Researcher: The target is a mobilization protein from Gammaproteobacteria: MLISSFHERQTRNNEKIKQLLNFLKEETYSDFKTLMLLFGFRDHKSLYSLLAKTERMGLIQKHVLESRTMKISLWGITSDGWRWC

The starting antibody Fv, numbered sequentially along each chain, is: VH: EVQLQESGPSLVKPSQTLSLTCSVTGDSITGKYWSWIRKFPGNKLEYMGYIFSGGGTYYHPSLKSRISITRDTSKNQHYLQLSSVTTEDTATYYCANLGRGYWGEGTLVTVSA VL: DIVLTQSPATLSVTPGDSVSLSCRASQSISKSLHWYQQKSHESPRLLIKYADYLMSGIPSRFSGSGSGTDFTLSINSVETEDFGMYFCQQSFQLPPTFGGGTKLEIK

Predicted complex (target, then binder):
């Protein structure tokens, strides 16, 4: 039970990382709002957790940019992320 | 299958506003980033800005007082406006999705009295 | 802004020659460097993403290499349809910037 359940969670996590990276390979950058819509997460914690893990793996990078009147956070794929999937 | 096409006036007088339309076929503009780039005489390319899926924009700092990028998702179009043009704004204007490497054919806009 | 410097500005070759085009970045951009071809009166055509990934439909005689600040586009045995402009583009940081281009022309 524990080994099977752990393996199933790891498989689901890897699939979400692939989904994130495949999207960013097409768009190069994306904002939090767009990524929430892409994944259909019910709460922000799930997406923050995915982004944080993927960034710790070196596969994406957060960019903070100033738009005309505000700061915008964008997540971009790295060269390691491009090659990961 | 995805095609981008720029349209608008080819001649604009100094001090007027340059207005261009990018029409996208073969894909929806929703959920995608759309850029405007221009190529000056002498082949220098300049990134102007983009509009992203949430409707926010990024503008190159050198243009931010004069540029506006907007969209109409029901028409699958996005738009460039560049105000107070001078002859230095004469260029071929492209719309593009740089992530996918899709570019329009480009449209030459000449600013002349 | 990250400046990309391409050299040479013009490269004159005979079909069948092998050539290398250089793109140098003003700071490290890892492998976030992309190559385009643009022929007269055509849209730019994406050849290579992330330094060395050959796009689908691009002939295998094209290849890319490099990381950090120095990048190379190589064409093994140039064909007549390869003549035109080549430029690099970085996506490491905003704004994206472009090289000044290398014109590949027949000798």

Modeller: All structures and effects on binding here are computed predictions, not measurements.

Researcher: Light-chain Asp52 forms a salt bridge with target Arg83. What does Asp52→Ser do?

Modeller: It is predicted to diminish binding sharply. The model cannot place this design reliably, but the likely cause is that neutral serine cannot pair with arginine's positive charge.

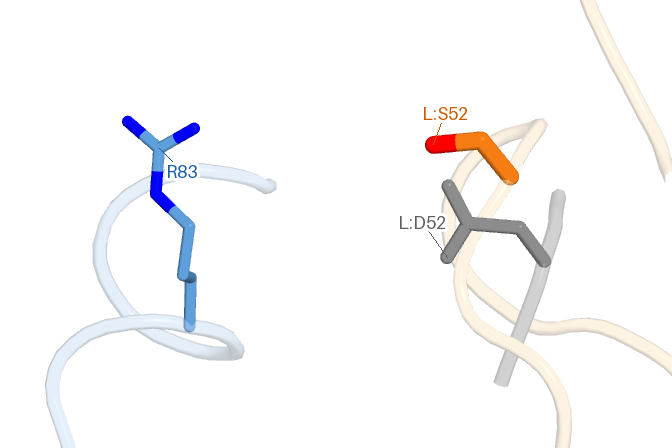
Light-chain Asp52→Ser beside target Arg83, with the old side chain gray, the new one orange and target residues blue. Each close-up shows one of several predicted models, with close polar atoms joined by dashes; a bond that most other predictions lack is treated as absent in the text.

Researcher: Light-chain Lys31 puts a like charge near that same arginine. What about Lys31→Pro?

Modeller: That design is far less likely to bind, by the model, and its pose is uncertain. Any relief from repulsion may be outweighed by proline distorting the loop.

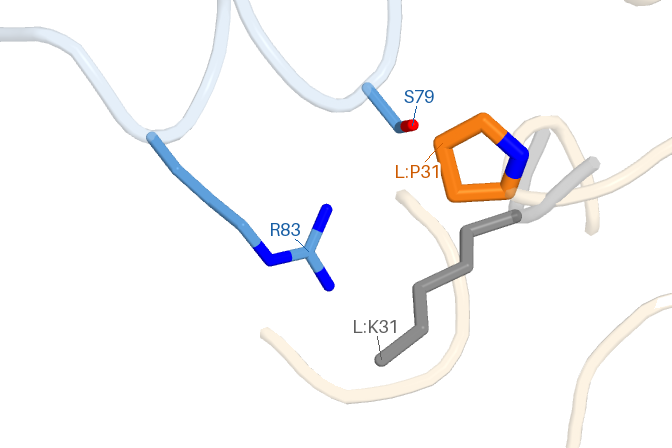
Light-chain Lys31→Pro, laid onto the earlier pose, with target Ser79 and Arg83.

Researcher: Heavy-chain Phe52 rests against target Asp31 and Ile72. How does Phe52→Tyr fare?

Modeller: It is predicted to be deleterious. No dependable pose emerges, so a poor fit for the added hydroxyl is only a guess.

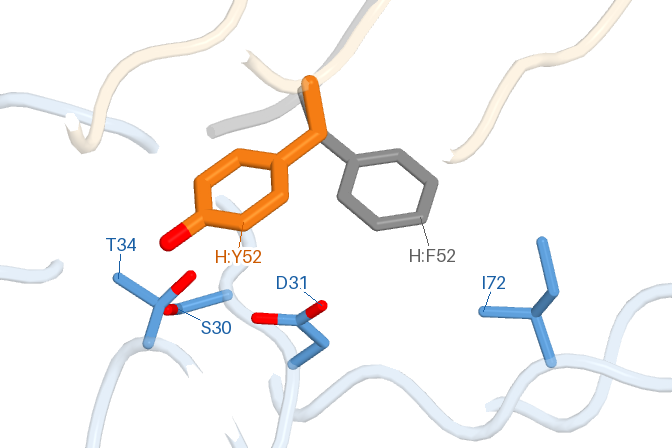
Heavy-chain Phe52→Tyr, laid onto the earlier pose, with target Ser30, Asp31, Thr34 and Ile72.

Researcher: Light-chain Tyr50 lies against target Ser79 and Trp82, and its backbone hydrogen-bonds to Arg83. What follows from Tyr50→Pro?

Modeller: Predicted binding diminishes greatly. The antibody's placement is unclear, but proline removes the aromatic surface and constrains the backbone, and either could matter.

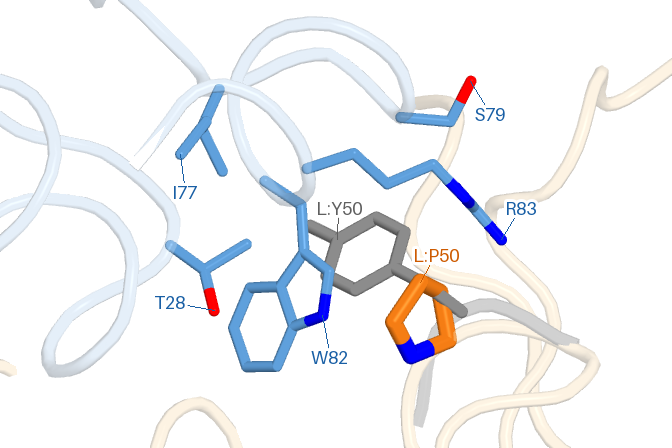
Light-chain Tyr50→Pro, laid onto the earlier pose, with target Ser79, Trp82 and Arg83.

Researcher: In CDR-H1, heavy-chain Lys32 touches target Glu27. What does Lys32→His do?

Modeller: It is predicted to boost binding, and this design replaces the start as the reference. Histidine keeps the contact and adds a hydrogen bond to Glu27, perhaps because its ring holds a donor more steadily than flexible lysine. Light-chain Leu94 also gains contact with target His63.

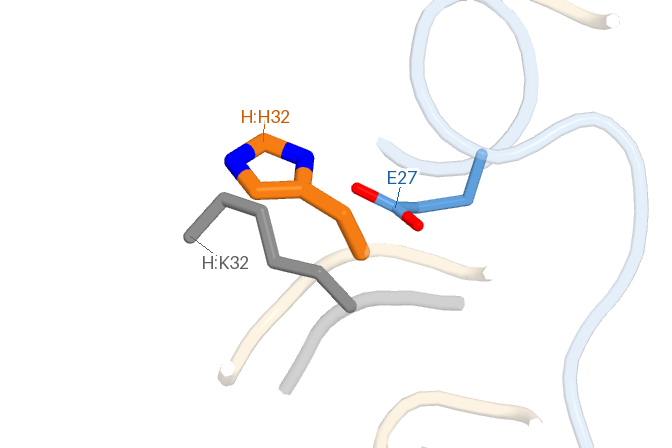
Heavy-chain Lys32→His beside target Glu27.

Researcher: Heavy-chain Tyr33 touches target Glu27 and Thr28, bonding to Glu27 through its backbone, while heavy-chain Gly54 grazes target Asp31 and Thr34. What about Tyr33→Phe/Gly54→Ser?

Modeller: The pair is predicted to be beneficial, and both enter the reference. Phe33 keeps the backbone bond and lies against target Tyr29, Ser30 and Leu74. Ser54 meets target Lys33 and hydrogen-bonds to Asp31 and, through its backbone, Thr34. Heavy-chain Asn97 also gains a hydrogen bond to target Glu27. Both packing and polar contacts may help, so neither change gets sole credit.

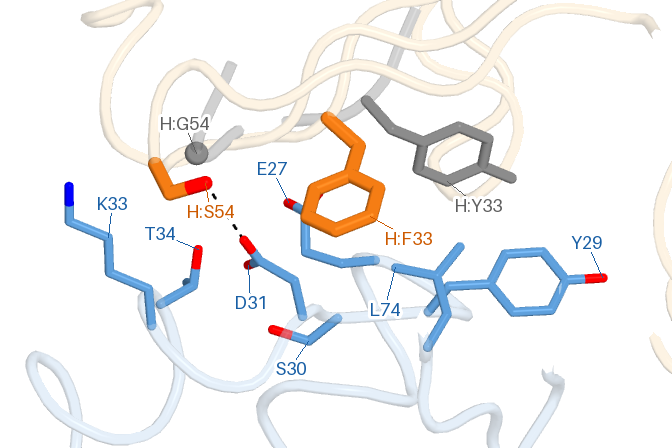
Heavy-chain Tyr33→Phe/Gly54→Ser with target Glu27, Tyr29, Asp31, Thr34 and Leu74.

Researcher: The backbone of light-chain Ser91 hydrogen-bonds to target Tyr29. What happens with Ser91→Asp?

Modeller: Binding becomes less likely, by the model. Aspartate keeps that bond and adds contact with target Thr28, but partly burying its charge may cost more than this returns.

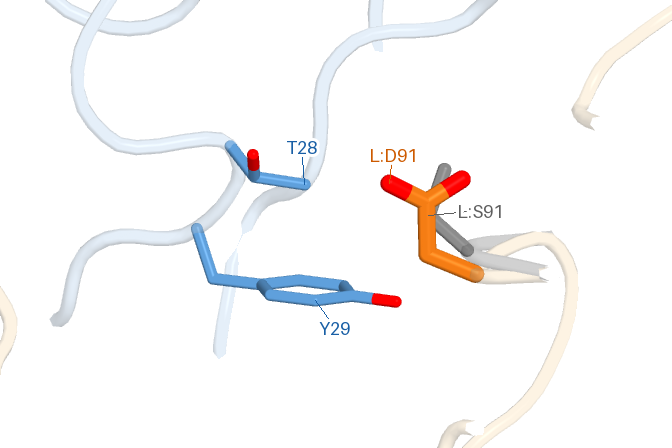
Light-chain Ser91→Asp beside target Thr28 and Tyr29.

Researcher: Heavy-chain Tyr58 rests on target Leu65, and light-chain Phe92 skims target Gln61 and His63. How does Tyr58→Arg/Phe92→Tyr compare?

Modeller: It is predicted to be strongly deleterious. Arg58 still meets Leu65, and Tyr92 remains peripheral. Heavy-chain Arg100 gains a salt bridge to target Glu26, but other heavy-chain contacts with target Glu27, Tyr29 and Ser30 disappear. Those losses may explain the result, with either change responsible.

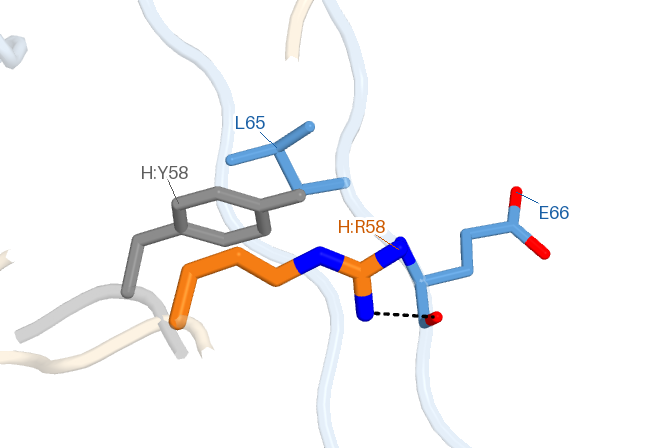
Heavy-chain Tyr58→Arg beside target Leu65 and Glu66.

Researcher: Heavy-chain Asn97 bonds to target Glu27, and light-chain Tyr50 contacts target Ser79, Trp82 and Arg83. What about Asn97→Leu/Tyr50→Val?

Modeller: Together they are predicted to diminish binding greatly. Val50 keeps the same partners, while Leu97 hardly reaches Glu27. The lost hydrogen bond, valine's smaller surface or both may outweigh new heavy-chain bonds to target Glu26 and Arg68.

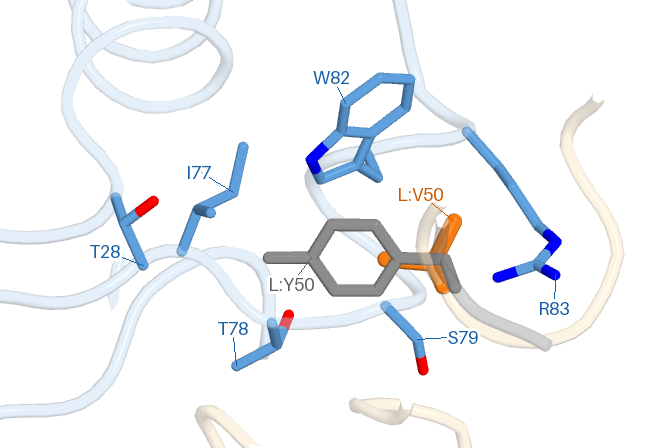
Light-chain Tyr50→Val with target Ser79, Trp82 and Arg83.

Researcher: In CDR-H3, heavy-chain Arg100 lies against target Glu26. And Arg100→Ser?

Modeller: That design is less likely to bind, by the model. Serine only brushes Glu26, and probably lacks the reach and positive charge that suit this acidic patch.

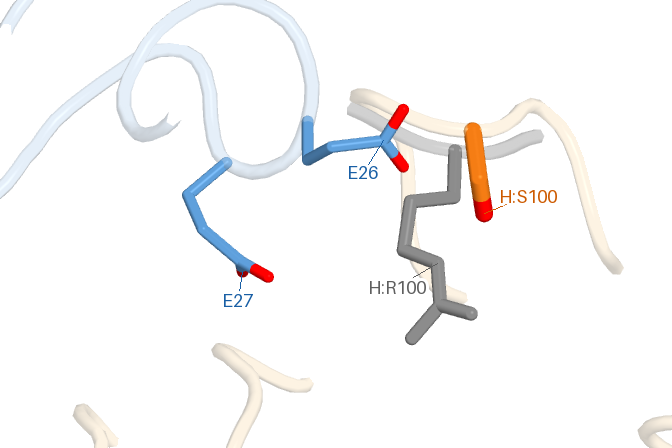
Heavy-chain Arg100→Ser beside target Glu26 and Glu27.

Researcher: Heavy-chain Gly99 grazes target Lys25, Glu26 and Thr28, while light-chain Leu94 sits against target Tyr29, His63 and Leu65. What does Gly99→Gln/Leu94→Pro do?

Modeller: It is predicted to be about neutral, so the reference stands. Pro94 keeps leucine's partners. Gln99 lies along target Glu26 to Thr28, hydrogen-bonding to Thr28 and the Lys25 backbone. However, heavy-chain Asn97 loses its bond to target Glu27, so gains and losses may cancel.

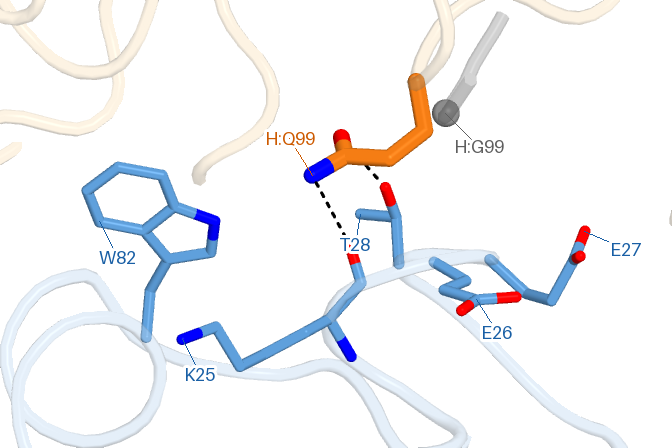
Heavy-chain Gly99→Gln with target Lys25, Glu26, Glu27 and Thr28.

Researcher: Light-chain Lys49, in the framework, leans on target Trp82. What comes of Lys49→Ile?

Modeller: The model makes binding far less likely and finds no trustworthy pose. A long, positive side chain may suit tryptophan's ring better than a branched, nonpolar one.

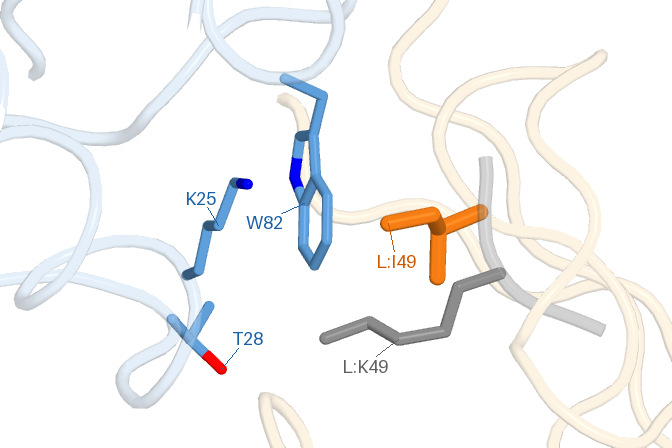
Light-chain Lys49→Ile with target Lys25, Thr28 and Trp82.

Researcher: Heavy-chain Phe52 touches target Asp31, Ile72 and Leu74, and heavy-chain Ser54 engages target Asp31, Lys33 and Thr34. What about Phe52→Asn/Ser54→Gly?

Modeller: This is predicted to be highly deleterious. Asn52 hydrogen-bonds to Asp31 but gives up the hydrophobic contacts, and Gly54 scarcely meets Thr34. Stripping CDR-H2 of both ring and hydroxyl probably loosens its hold, though their shares are unclear.

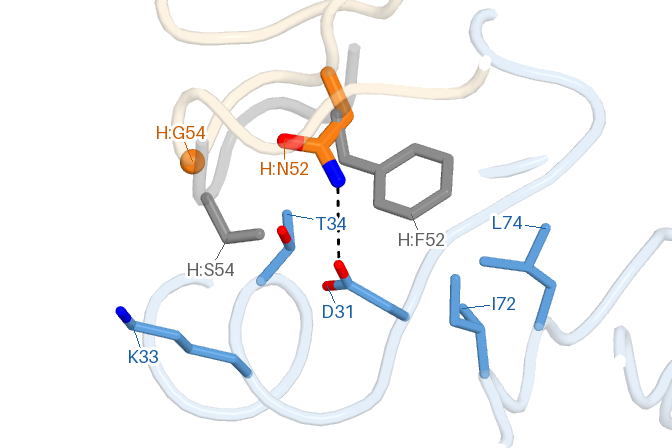
Heavy-chain Phe52→Asn/Ser54→Gly with target Asp31, Lys33, Thr34, Ile72 and Leu74.

Researcher: Heavy-chain His32 and Phe33 both bond to target Glu27, and Phe33 touches target Tyr29, Ser30 and Leu74. What does reverting them, His32→Lys/Phe33→Tyr, do?

Modeller: It is predicted to diminish binding. Tyr33 hydrogen-bonds to Ser30 but leaves Tyr29 and Leu74, while heavy-chain positions 32 and 97 lose their bonds to Glu27. That fits the earlier inference that histidine suits this glutamate.

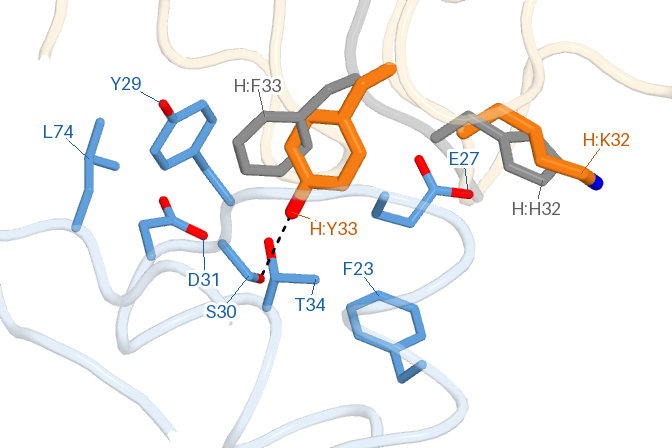
Heavy-chain His32→Lys/Phe33→Tyr with target Glu27, Tyr29, Ser30 and Leu74.

Researcher: Light-chain Leu94 still meets target Tyr29, His63 and Leu65. How does Leu94→Pro fare alone?

Modeller: It is predicted to boost binding and joins the reference. Proline keeps those partners and adds target Leu74, perhaps because its compact ring steadies CDR-L3 against this largely hydrophobic patch. This suggests that heavy-chain Gln99 offset the benefit earlier.

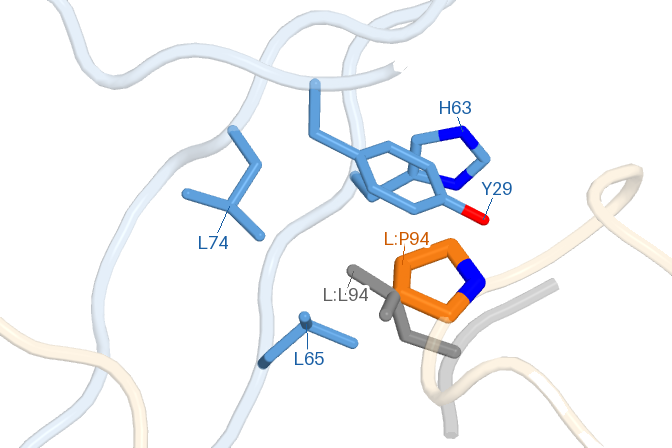
Light-chain Leu94→Pro with target Tyr29, His63, Leu65 and Leu74.

Researcher: With light-chain Pro94 against that patch, what does Pro94→Phe do?

Modeller: The design is much less likely to bind, by the model. Phenylalanine loses target His63, and heavy-chain contacts around target Asp31, Lys33 and Thr34 rearrange. Its bulk may shift how the antibody sits.

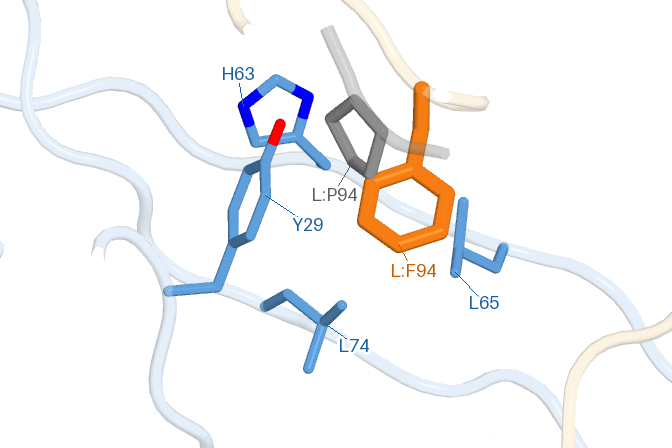
Light-chain Pro94→Phe with target Tyr29, His63, Leu65 and Leu74.

Researcher: And light-chain Pro94→Met, starting from the same proline contacts?

Modeller: It is predicted to be deleterious. Methionine retains target Tyr29 and Leu65 but misses His63 and Leu74, suggesting that shape matters here beyond hydrophobicity.

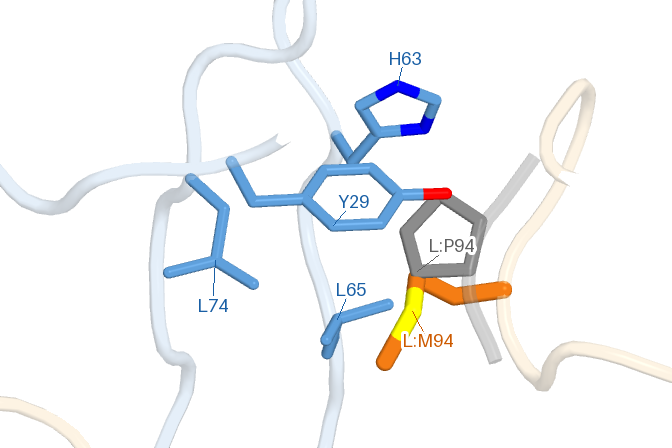
Light-chain Pro94→Met with target Tyr29, His63, Leu65 and Leu74.

Researcher: Which design comes out best overall?

Modeller: The one carrying heavy-chain Lys32→His/Tyr33→Phe/Gly54→Ser and light-chain Leu94→Pro. It is far more likely to bind than the start, by the model, and its interface is confidently predicted. Its sequence is: VH: EVQLQESGPSLVKPSQTLSLTCSVTGDSITGHFWSWIRKFPGNKLEYMGYIFSSGGTYYHPSLKSRISITRDTSKNQHYLQLSSVTTEDTATYYCANLGRGYWGEGTLVTVSA VL: DIVLTQSPATLSVTPGDSVSLSCRASQSISKSLHWYQQKSHESPRLLIKYADYLMSGIPSRFSGSGSGTDFTLSINSVETEDFGMYFCQQSFQPPPTFGGGTKLEIK

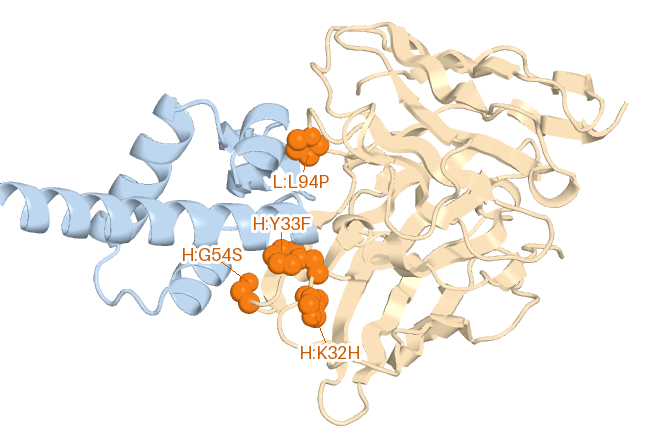
The final complex, with the target pale blue, the binder pale orange and side chains that differ from the start as orange spheres.

Researcher: What does this target want from a binder?

Modeller: Around target Glu26 and Glu27, the predictions favor hydrogen-bond donors and a long positive side chain: heavy-chain His32, Arg100 and possibly Asn97. Along target Ser30 to Thr34 and Leu74, they favor phenylalanines at heavy-chain 33 and 52 and a small hydroxyl at 54, although the evidence for 33 and 54 comes from paired changes.

On the light chain, they favor compact proline at 94 against target Tyr29, His63, Leu65 and Leu74. Light-chain Lys49 and Tyr50 suit target Trp82, and an acid at light-chain 52 pairs with target Arg83.

They disfavor proline at light-chain 31 or 50, aspartate at 91, and phenylalanine or methionine at 94. Extra contacts alone, like those of heavy-chain Gln99, do not guarantee better predicted binding.